The binder covered a mixed surface on a Ref family protein from Endozoicomonas, represented here by a sequence that may be a single domain. At the centre lay a short loop bearing a serine and a valine, preceded by a helical stretch of charged and polar residues. Beside these ran a hydrophobic patch of methionine, leucine and phenylalanine, with a glutamate at its edge. All structures were modelled, and every effect described comes from a computed assessment of the interface that no experiment has confirmed.

The target sequence was: MKRQQYKNLAASIGCLACEKMNMPGTPAQLHHPRAGQGMAQRASDYDVIPLCREHHQGSVLSVHMTPVEFKFLFGTEQQLSDETRQRVADLKQQSIGGSYD

The starting binder, an antibody Fv, was: VH: DVQLQESGPSLVKPSQTLSLTCSVTGDSISRGLWSWIRKFPGNRLEYMGYVVFKDFTDYNPSLKSRISITRDTSKNQYYLDLNSVTTEDTATYYCANLYFDYWGQGTLVTVSA VL: DIVLTQSPATLSVTPGNSVSLSCRASQSIGEMLHWYQQKSHESPRLLIKYADELMSGIPSRFRGRGRGTRFRLSINSVETEDFGMYFCQQSSISPTTFGGGTKLEIK

Heavy- and light-chain residues carry the prefixes H: and L:, and target residues carry none. Numbering is sequential along each chain and follows no antibody scheme. In the starting model, the heavy chain lay over Met21, Met23, Val60, Leu73 and Phe74, while the light chain engaged Arg53, Glu54 and Ser59. Each round was made from, and compared with, the best design so far, termed the parent.

The first round introduced H:Leu98Ser in CDR-H3 and left predicted affinity essentially unchanged. The leucine had rested against Val60, whereas the serine only grazed Met23. This hydrophobic contact therefore seemed dispensable, and the parent was retained.

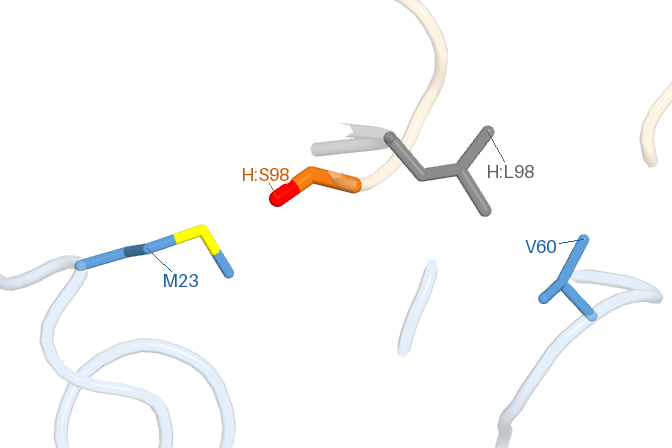
H:Leu98Ser is shown with Met23 and Val60, the old side chain in gray, the new one in orange and the target's residues in blue. In every panel, a dashed line is a polar contact in that particular model; the discussion ignores those that don't recur across predictions.

With L:Ser91Asp + L:Ser94Thr, both in CDR-L3, the modelled interface improved greatly. L:Ser91 had hydrogen-bonded to Glu54 and held Ser59 through its own main chain. The aspartate kept the main-chain pairing and used its side chain to bond to both the backbone and the hydroxyl of Ser59, although this brought its charge close to that of Glu54. L:Thr94 bonded to the backbone of Ser59, which the serine had only brushed, and H:Arg31 gained a bond to the backbone of Asn22. The richer polar network around Ser59 plausibly outweighed any repulsion, but the gain could not be divided between the mutations. The double mutant became the parent.

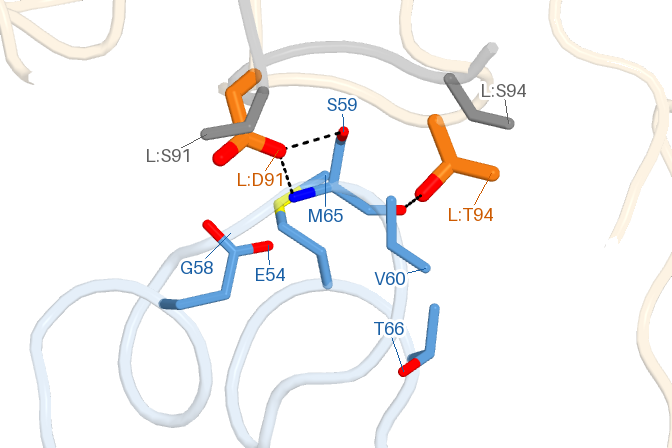
L:Ser91Asp + L:Ser94Thr is shown with Glu54, Gly58, Ser59, Val60, Met65 and Thr66.

L:Tyr50Ser, in CDR-L2, was predicted to weaken binding severely. The tyrosine had lain against Arg53 while hydrogen-bonding to the backbone of Glu54. Serine still touched Arg53 but lost the bond, presumably because its hydroxyl could not reach as far. A new salt bridge between L:Lys49 and Glu54 did not compensate, and the bonds from H:Arg31 and H:Gly32 to the backbone of Asn22 and Met21 also disappeared. The mutation was discarded.

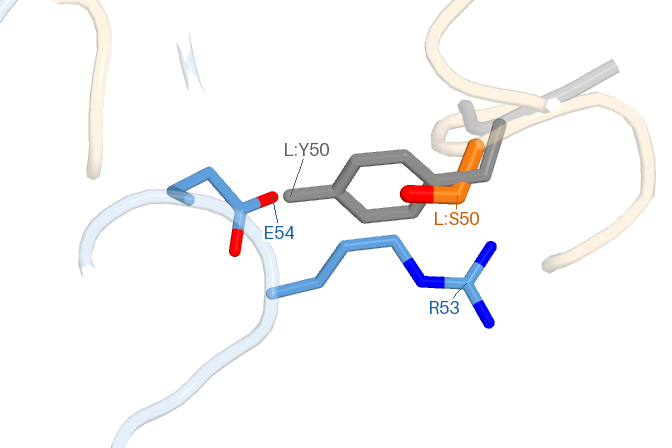
L:Tyr50Ser is shown with Arg53 and Glu54.

The next round, L:Ser92Ala, had no appreciable effect on the modelled interface. Both serine and alanine sat at the fringe of Gln57, Ser59 and Met65, so the hydroxyl appeared to contribute little. The parent stayed as it was.

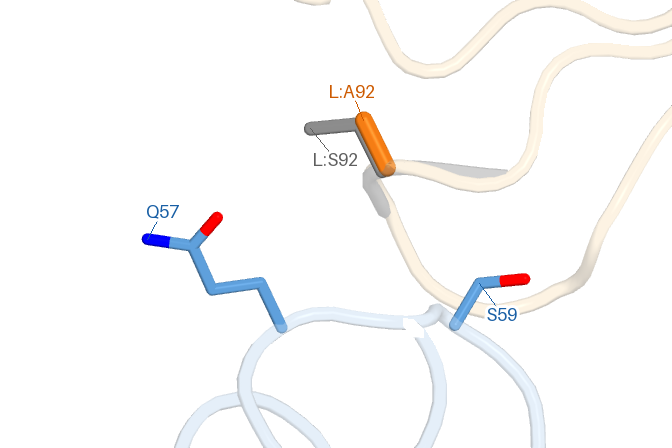
L:Ser92Ala is shown with Gln57 and Ser59.

Predicted affinity decreased sharply with H:Phe100Ile + L:Asp91His. In CDR-H3, isoleucine preserved the phenylalanine's contact with Met23 but not that with Pro24. The histidine leaned on Glu54 and hydrogen-bonded to it, removing the like-charge pairing, yet held Ser59 only through the main chain. H:Arg31 and H:Gly32 again lost their bonds to the target backbone. The weaker hold on Ser59 was a plausible cause, although the isoleucine may have contributed, and neither mutation was kept.

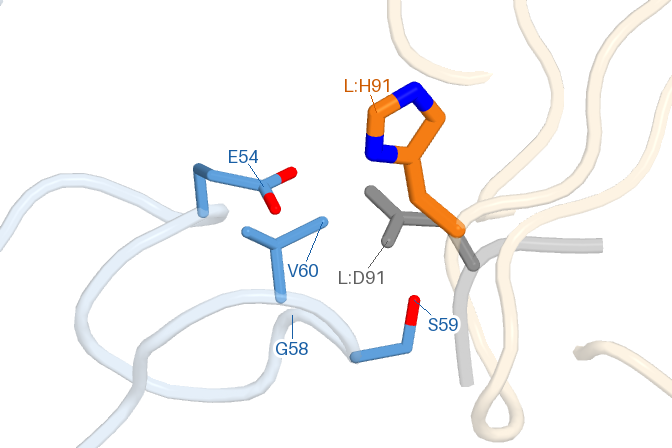
L:Asp91His is shown with Glu54, Gly58, Ser59 and Val60.

The variant H:Tyr50Ala + L:Thr94Ile was predicted to bind more weakly. Alanine in CDR-H2 made no lasting contact with the target, where the tyrosine had covered Val60. Isoleucine settled against Ser59 and Met65 but, lacking a hydroxyl, could not reproduce the threonine's bond to the Ser59 backbone. In CDR-H1, H:Arg31 switched its bond from Asn22 to Lys20, and H:Gly32 released Met21. Either mutation could have accounted for the decline, and the parent was retained.

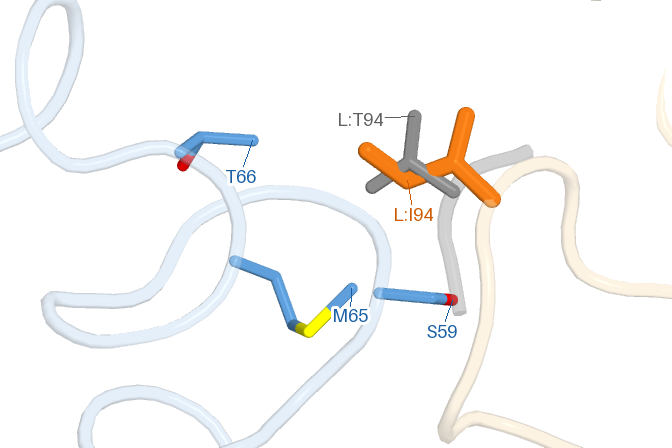
L:Thr94Ile is shown with Ser59, Met65 and Thr66.

L:Asp91Asn was predicted to diminish binding substantially. Asparagine is nearly the same shape as aspartate but neutral, and it hydrogen-bonded to Glu54, as the original serine had. Only its main chain still engaged Ser59. The binder also shifted on the target, separating H:Arg31 from Asn22 and H:Phe53 from Met21. Because this mutation was made alone, it showed that the aspartate mattered in the parent, probably because a carboxylate is a strong acceptor for the backbone amide and hydroxyl of a serine. The aspartate was kept.

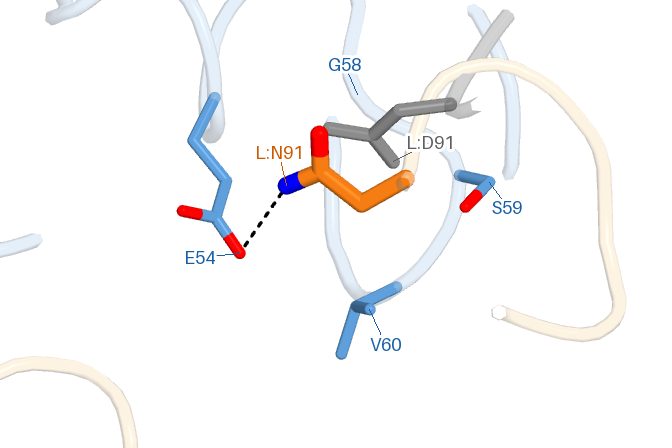
L:Asp91Asn is shown with Glu54, Gly58, Ser59 and Val60.

H:Gly32Tyr, in CDR-H1, made little difference to predicted affinity. The main-chain hydrogen bond with Met21 survived, and the new ring lay against Met23. There was evidently room for a large side chain, but the added contact brought no clear benefit and the mutation was not adopted.

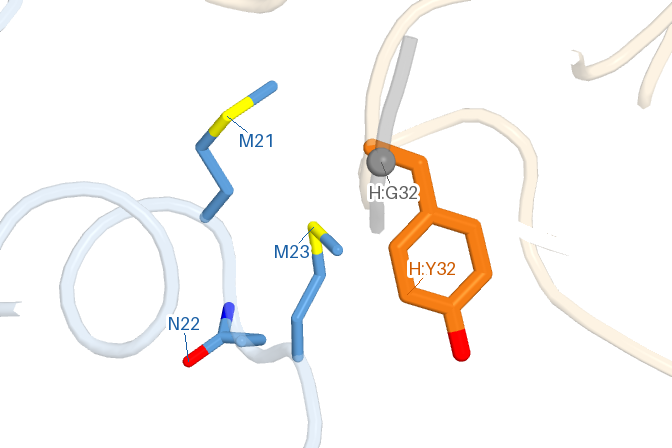
H:Gly32Tyr is shown with Met21, Asn22 and Met23.

H:Asp58Ser, in CDR-H2, was predicted to boost binding. The aspartate had placed its negative charge near Glu69, whereas the small, neutral serine made only glancing contact. Relief of repulsion was the likely explanation, since this aspartate, unlike L:Asp91, had formed no compensating hydrogen bonds with the target. Elsewhere, L:Tyr50 gained a bond to the Glu54 side chain, and H:Tyr99 no longer rested on that residue. This variant became the parent.

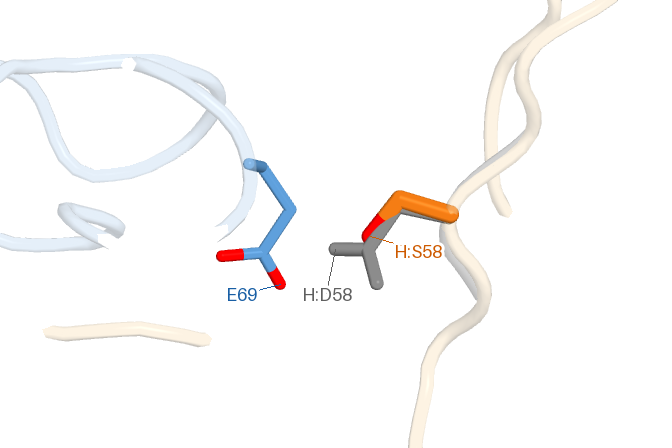
H:Asp58Ser is shown with Glu69.

With H:Phe56Asp, in the same loop, the modelled interface deteriorated. The phenylalanine had spanned Glu69, Phe72 and Leu73. Aspartate still touched the latter two, but it offered them a charged group in place of a ring and returned a negative charge to the vicinity of Glu69, both probably unfavorable. The CDR-H1 bonds to Met21 and Asn22 were lost as well, and the mutation was dropped.

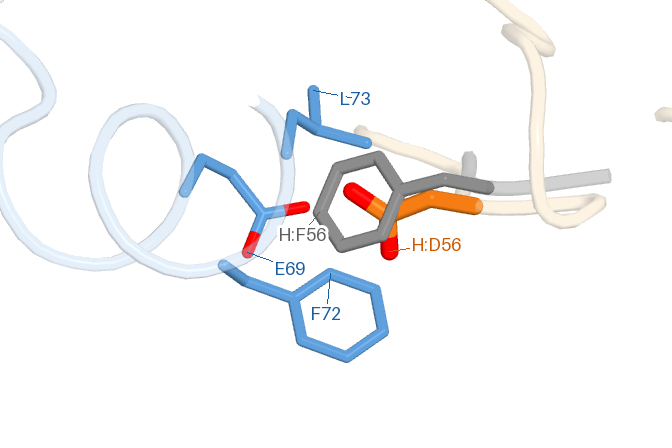
H:Phe56Asp is shown with Glu69, Phe72 and Leu73.

The combination H:Phe53Trp + H:Tyr99His was predicted to bind far more weakly. Tryptophan in CDR-H2 met the same partners as phenylalanine, namely Met21, Leu73 and Phe74. The change in CDR-H3 was more extensive: the tyrosine had nestled against Met21, Met23 and His55 and hydrogen-bonded to His55, whereas histidine contacted only Glu54. The CDR-H1 bonds to Met21 and Asn22 were again absent. These contacts pointed toward the loss of the tyrosine, although a cost from the bulkier tryptophan could not be excluded. The parent was unchanged.

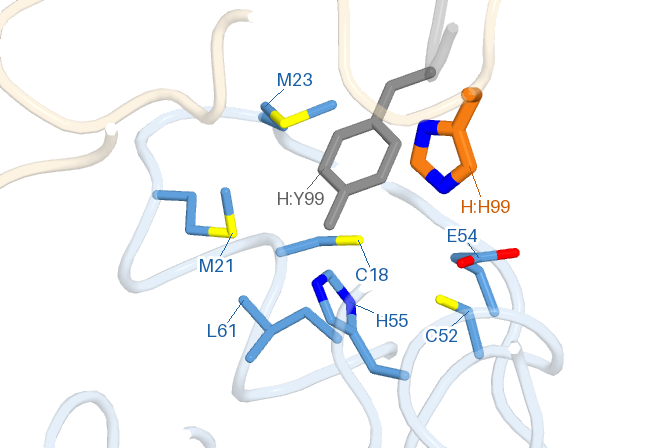
H:Tyr99His is shown with nearby residues including Met21, Met23, Glu54 and His55.

H:Gly32Val was predicted to weaken binding. Valine merely skimmed Met21 and Met23, and the main-chain bond with Met21 was lost, along with the bond from H:Arg31 to Asn22. Size alone was an unlikely cause, given that tyrosine had been tolerated in the earlier parent. Valine branches immediately next to the backbone, which may have disfavored the loop conformation needed for that bond. Glycine was retained.

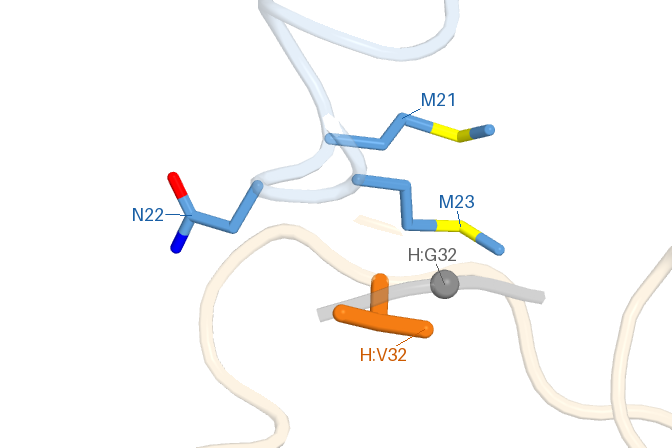
H:Gly32Val is shown with Met21, Asn22 and Met23.

Predicted affinity held steady with H:Phe53Leu. Leucine maintained contact with Met21 and Leu73 but no longer reached Phe74. A hydrophobic side chain thus appeared sufficient here, with no need for an aromatic ring, but the mutation offered no advantage and was not carried forward.

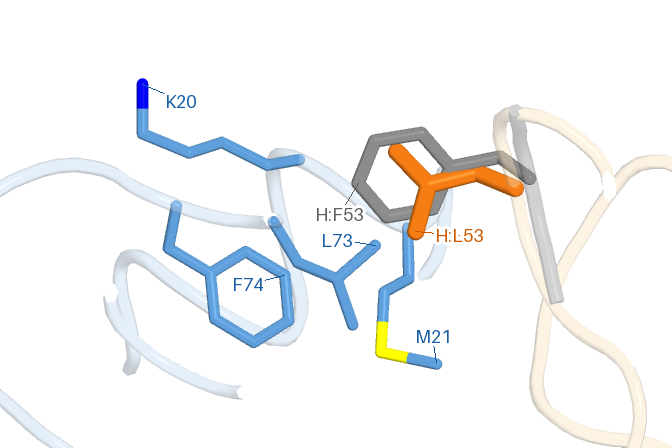
H:Phe53Leu is shown with Lys20, Met21, Leu73 and Phe74.

H:Phe56His left the modelled interface about as good as the parent's. Like phenylalanine, histidine lay across Glu69, Phe72 and Leu73. Taken with the aspartate result, this suggested that the position could accept some polarity in a flat ring that carried no negative charge. The parent again stood.

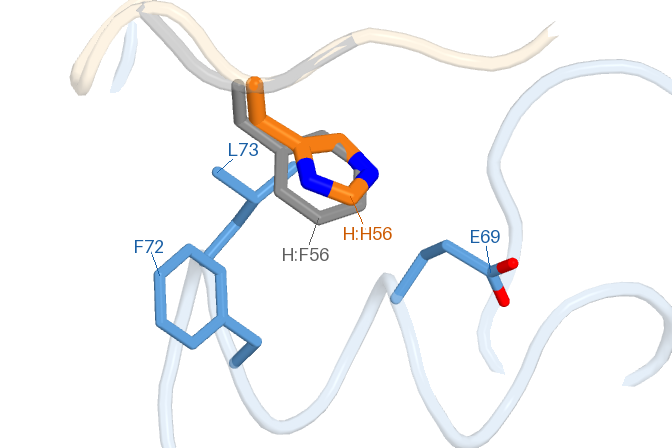
H:Phe56His is shown with Glu69, Phe72 and Leu73.

For L:Asp91Pro, predicted affinity decreased markedly. Proline preserved the main-chain bonds to Ser59 and removed the like charge near Glu54, but its side chain could form no hydrogen bonds. L:Thr96 also lost contact with Val60, and H:Val52 with Met21. As with asparagine, main-chain bonding to Ser59 seemed insufficient without the carboxylate, and the mutation was rejected.

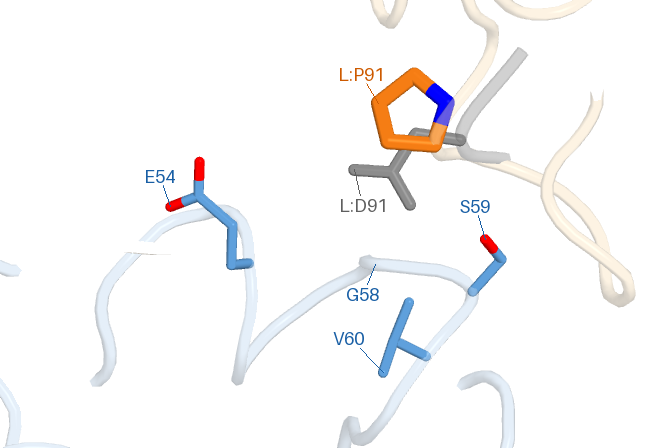
L:Asp91Pro is shown with Glu54, Gly58, Ser59 and Val60.

The modelled interface deteriorated with H:Tyr50Ser + L:Ser92Gly. Serine in the heavy chain scarcely reached Val60, while the glycine remained as peripheral to Gln57, Ser59 and Met65 as its predecessor. H:Lys54 lost its hold on Phe72, and L:Thr96 on Val60. Both variants lacking H:Tyr50 had now fared worse, which suggested a role for its ring. Each carried a second mutation, however, and glycine could have loosened CDR-L3 in a way that alanine did not. Neither mutation was kept.

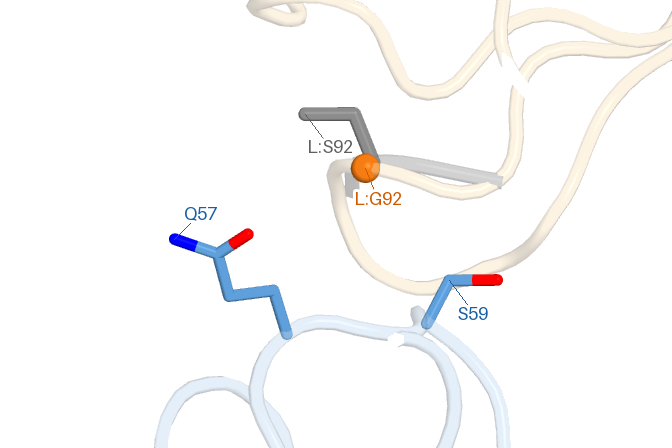
L:Ser92Gly is shown with Gln57 and Ser59.

The best design overall was therefore H:Asp58Ser + L:Ser91Asp + L:Ser94Thr. Its interface was modelled with confidence, and it was predicted to bind far more tightly than the starting antibody.

Its sequence was: VH: DVQLQESGPSLVKPSQTLSLTCSVTGDSISRGLWSWIRKFPGNRLEYMGYVVFKDFTSYNPSLKSRISITRDTSKNQYYLDLNSVTTEDTATYYCANLYFDYWGQGTLVTVSA VL: DIVLTQSPATLSVTPGNSVSLSCRASQSIGEMLHWYQQKSHESPRLLIKYADELMSGIPSRFRGRGRGTRFRLSINSVETEDFGMYFCQQDSITPTTFGGGTKLEIK

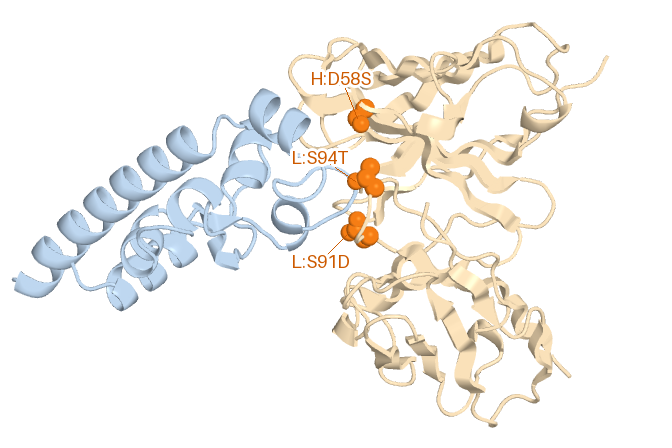
The whole final complex is shown with the target in pale blue, the binder in pale orange and the side chains that differ from the start as orange spheres.

Taken together, the predictions favored a binder that gripped Ser59 with polar side chains and covered the neighboring surface with rings and hydrophobic groups. The clearest preferences were for aspartate at L:91, despite its proximity to Glu54, and for tyrosine at L:50, bridging Arg53 and Glu54. Threonine at L:94 and tyrosines at H:50, over Val60, and H:99, beside Met21, Met23 and His55, also appeared useful, although none was tested alone. Salt bridges from L:Glu31 and L:Glu53 to Arg53 were present in the starting and final models but were never probed. The patch around Leu73 accepted phenylalanine or leucine at H:53 and phenylalanine or histidine at H:56, while H:32 was suited by glycine or tyrosine, which preserved the main-chain bond with Met21. H:98 and L:92 tolerated serine and alanine, respectively. The predictions disfavored acidic residues facing Glu69 at H:56 or H:58, valine at H:32, a short side chain at L:50, and replacements at L:91 that gave up the side-chain hold on Ser59.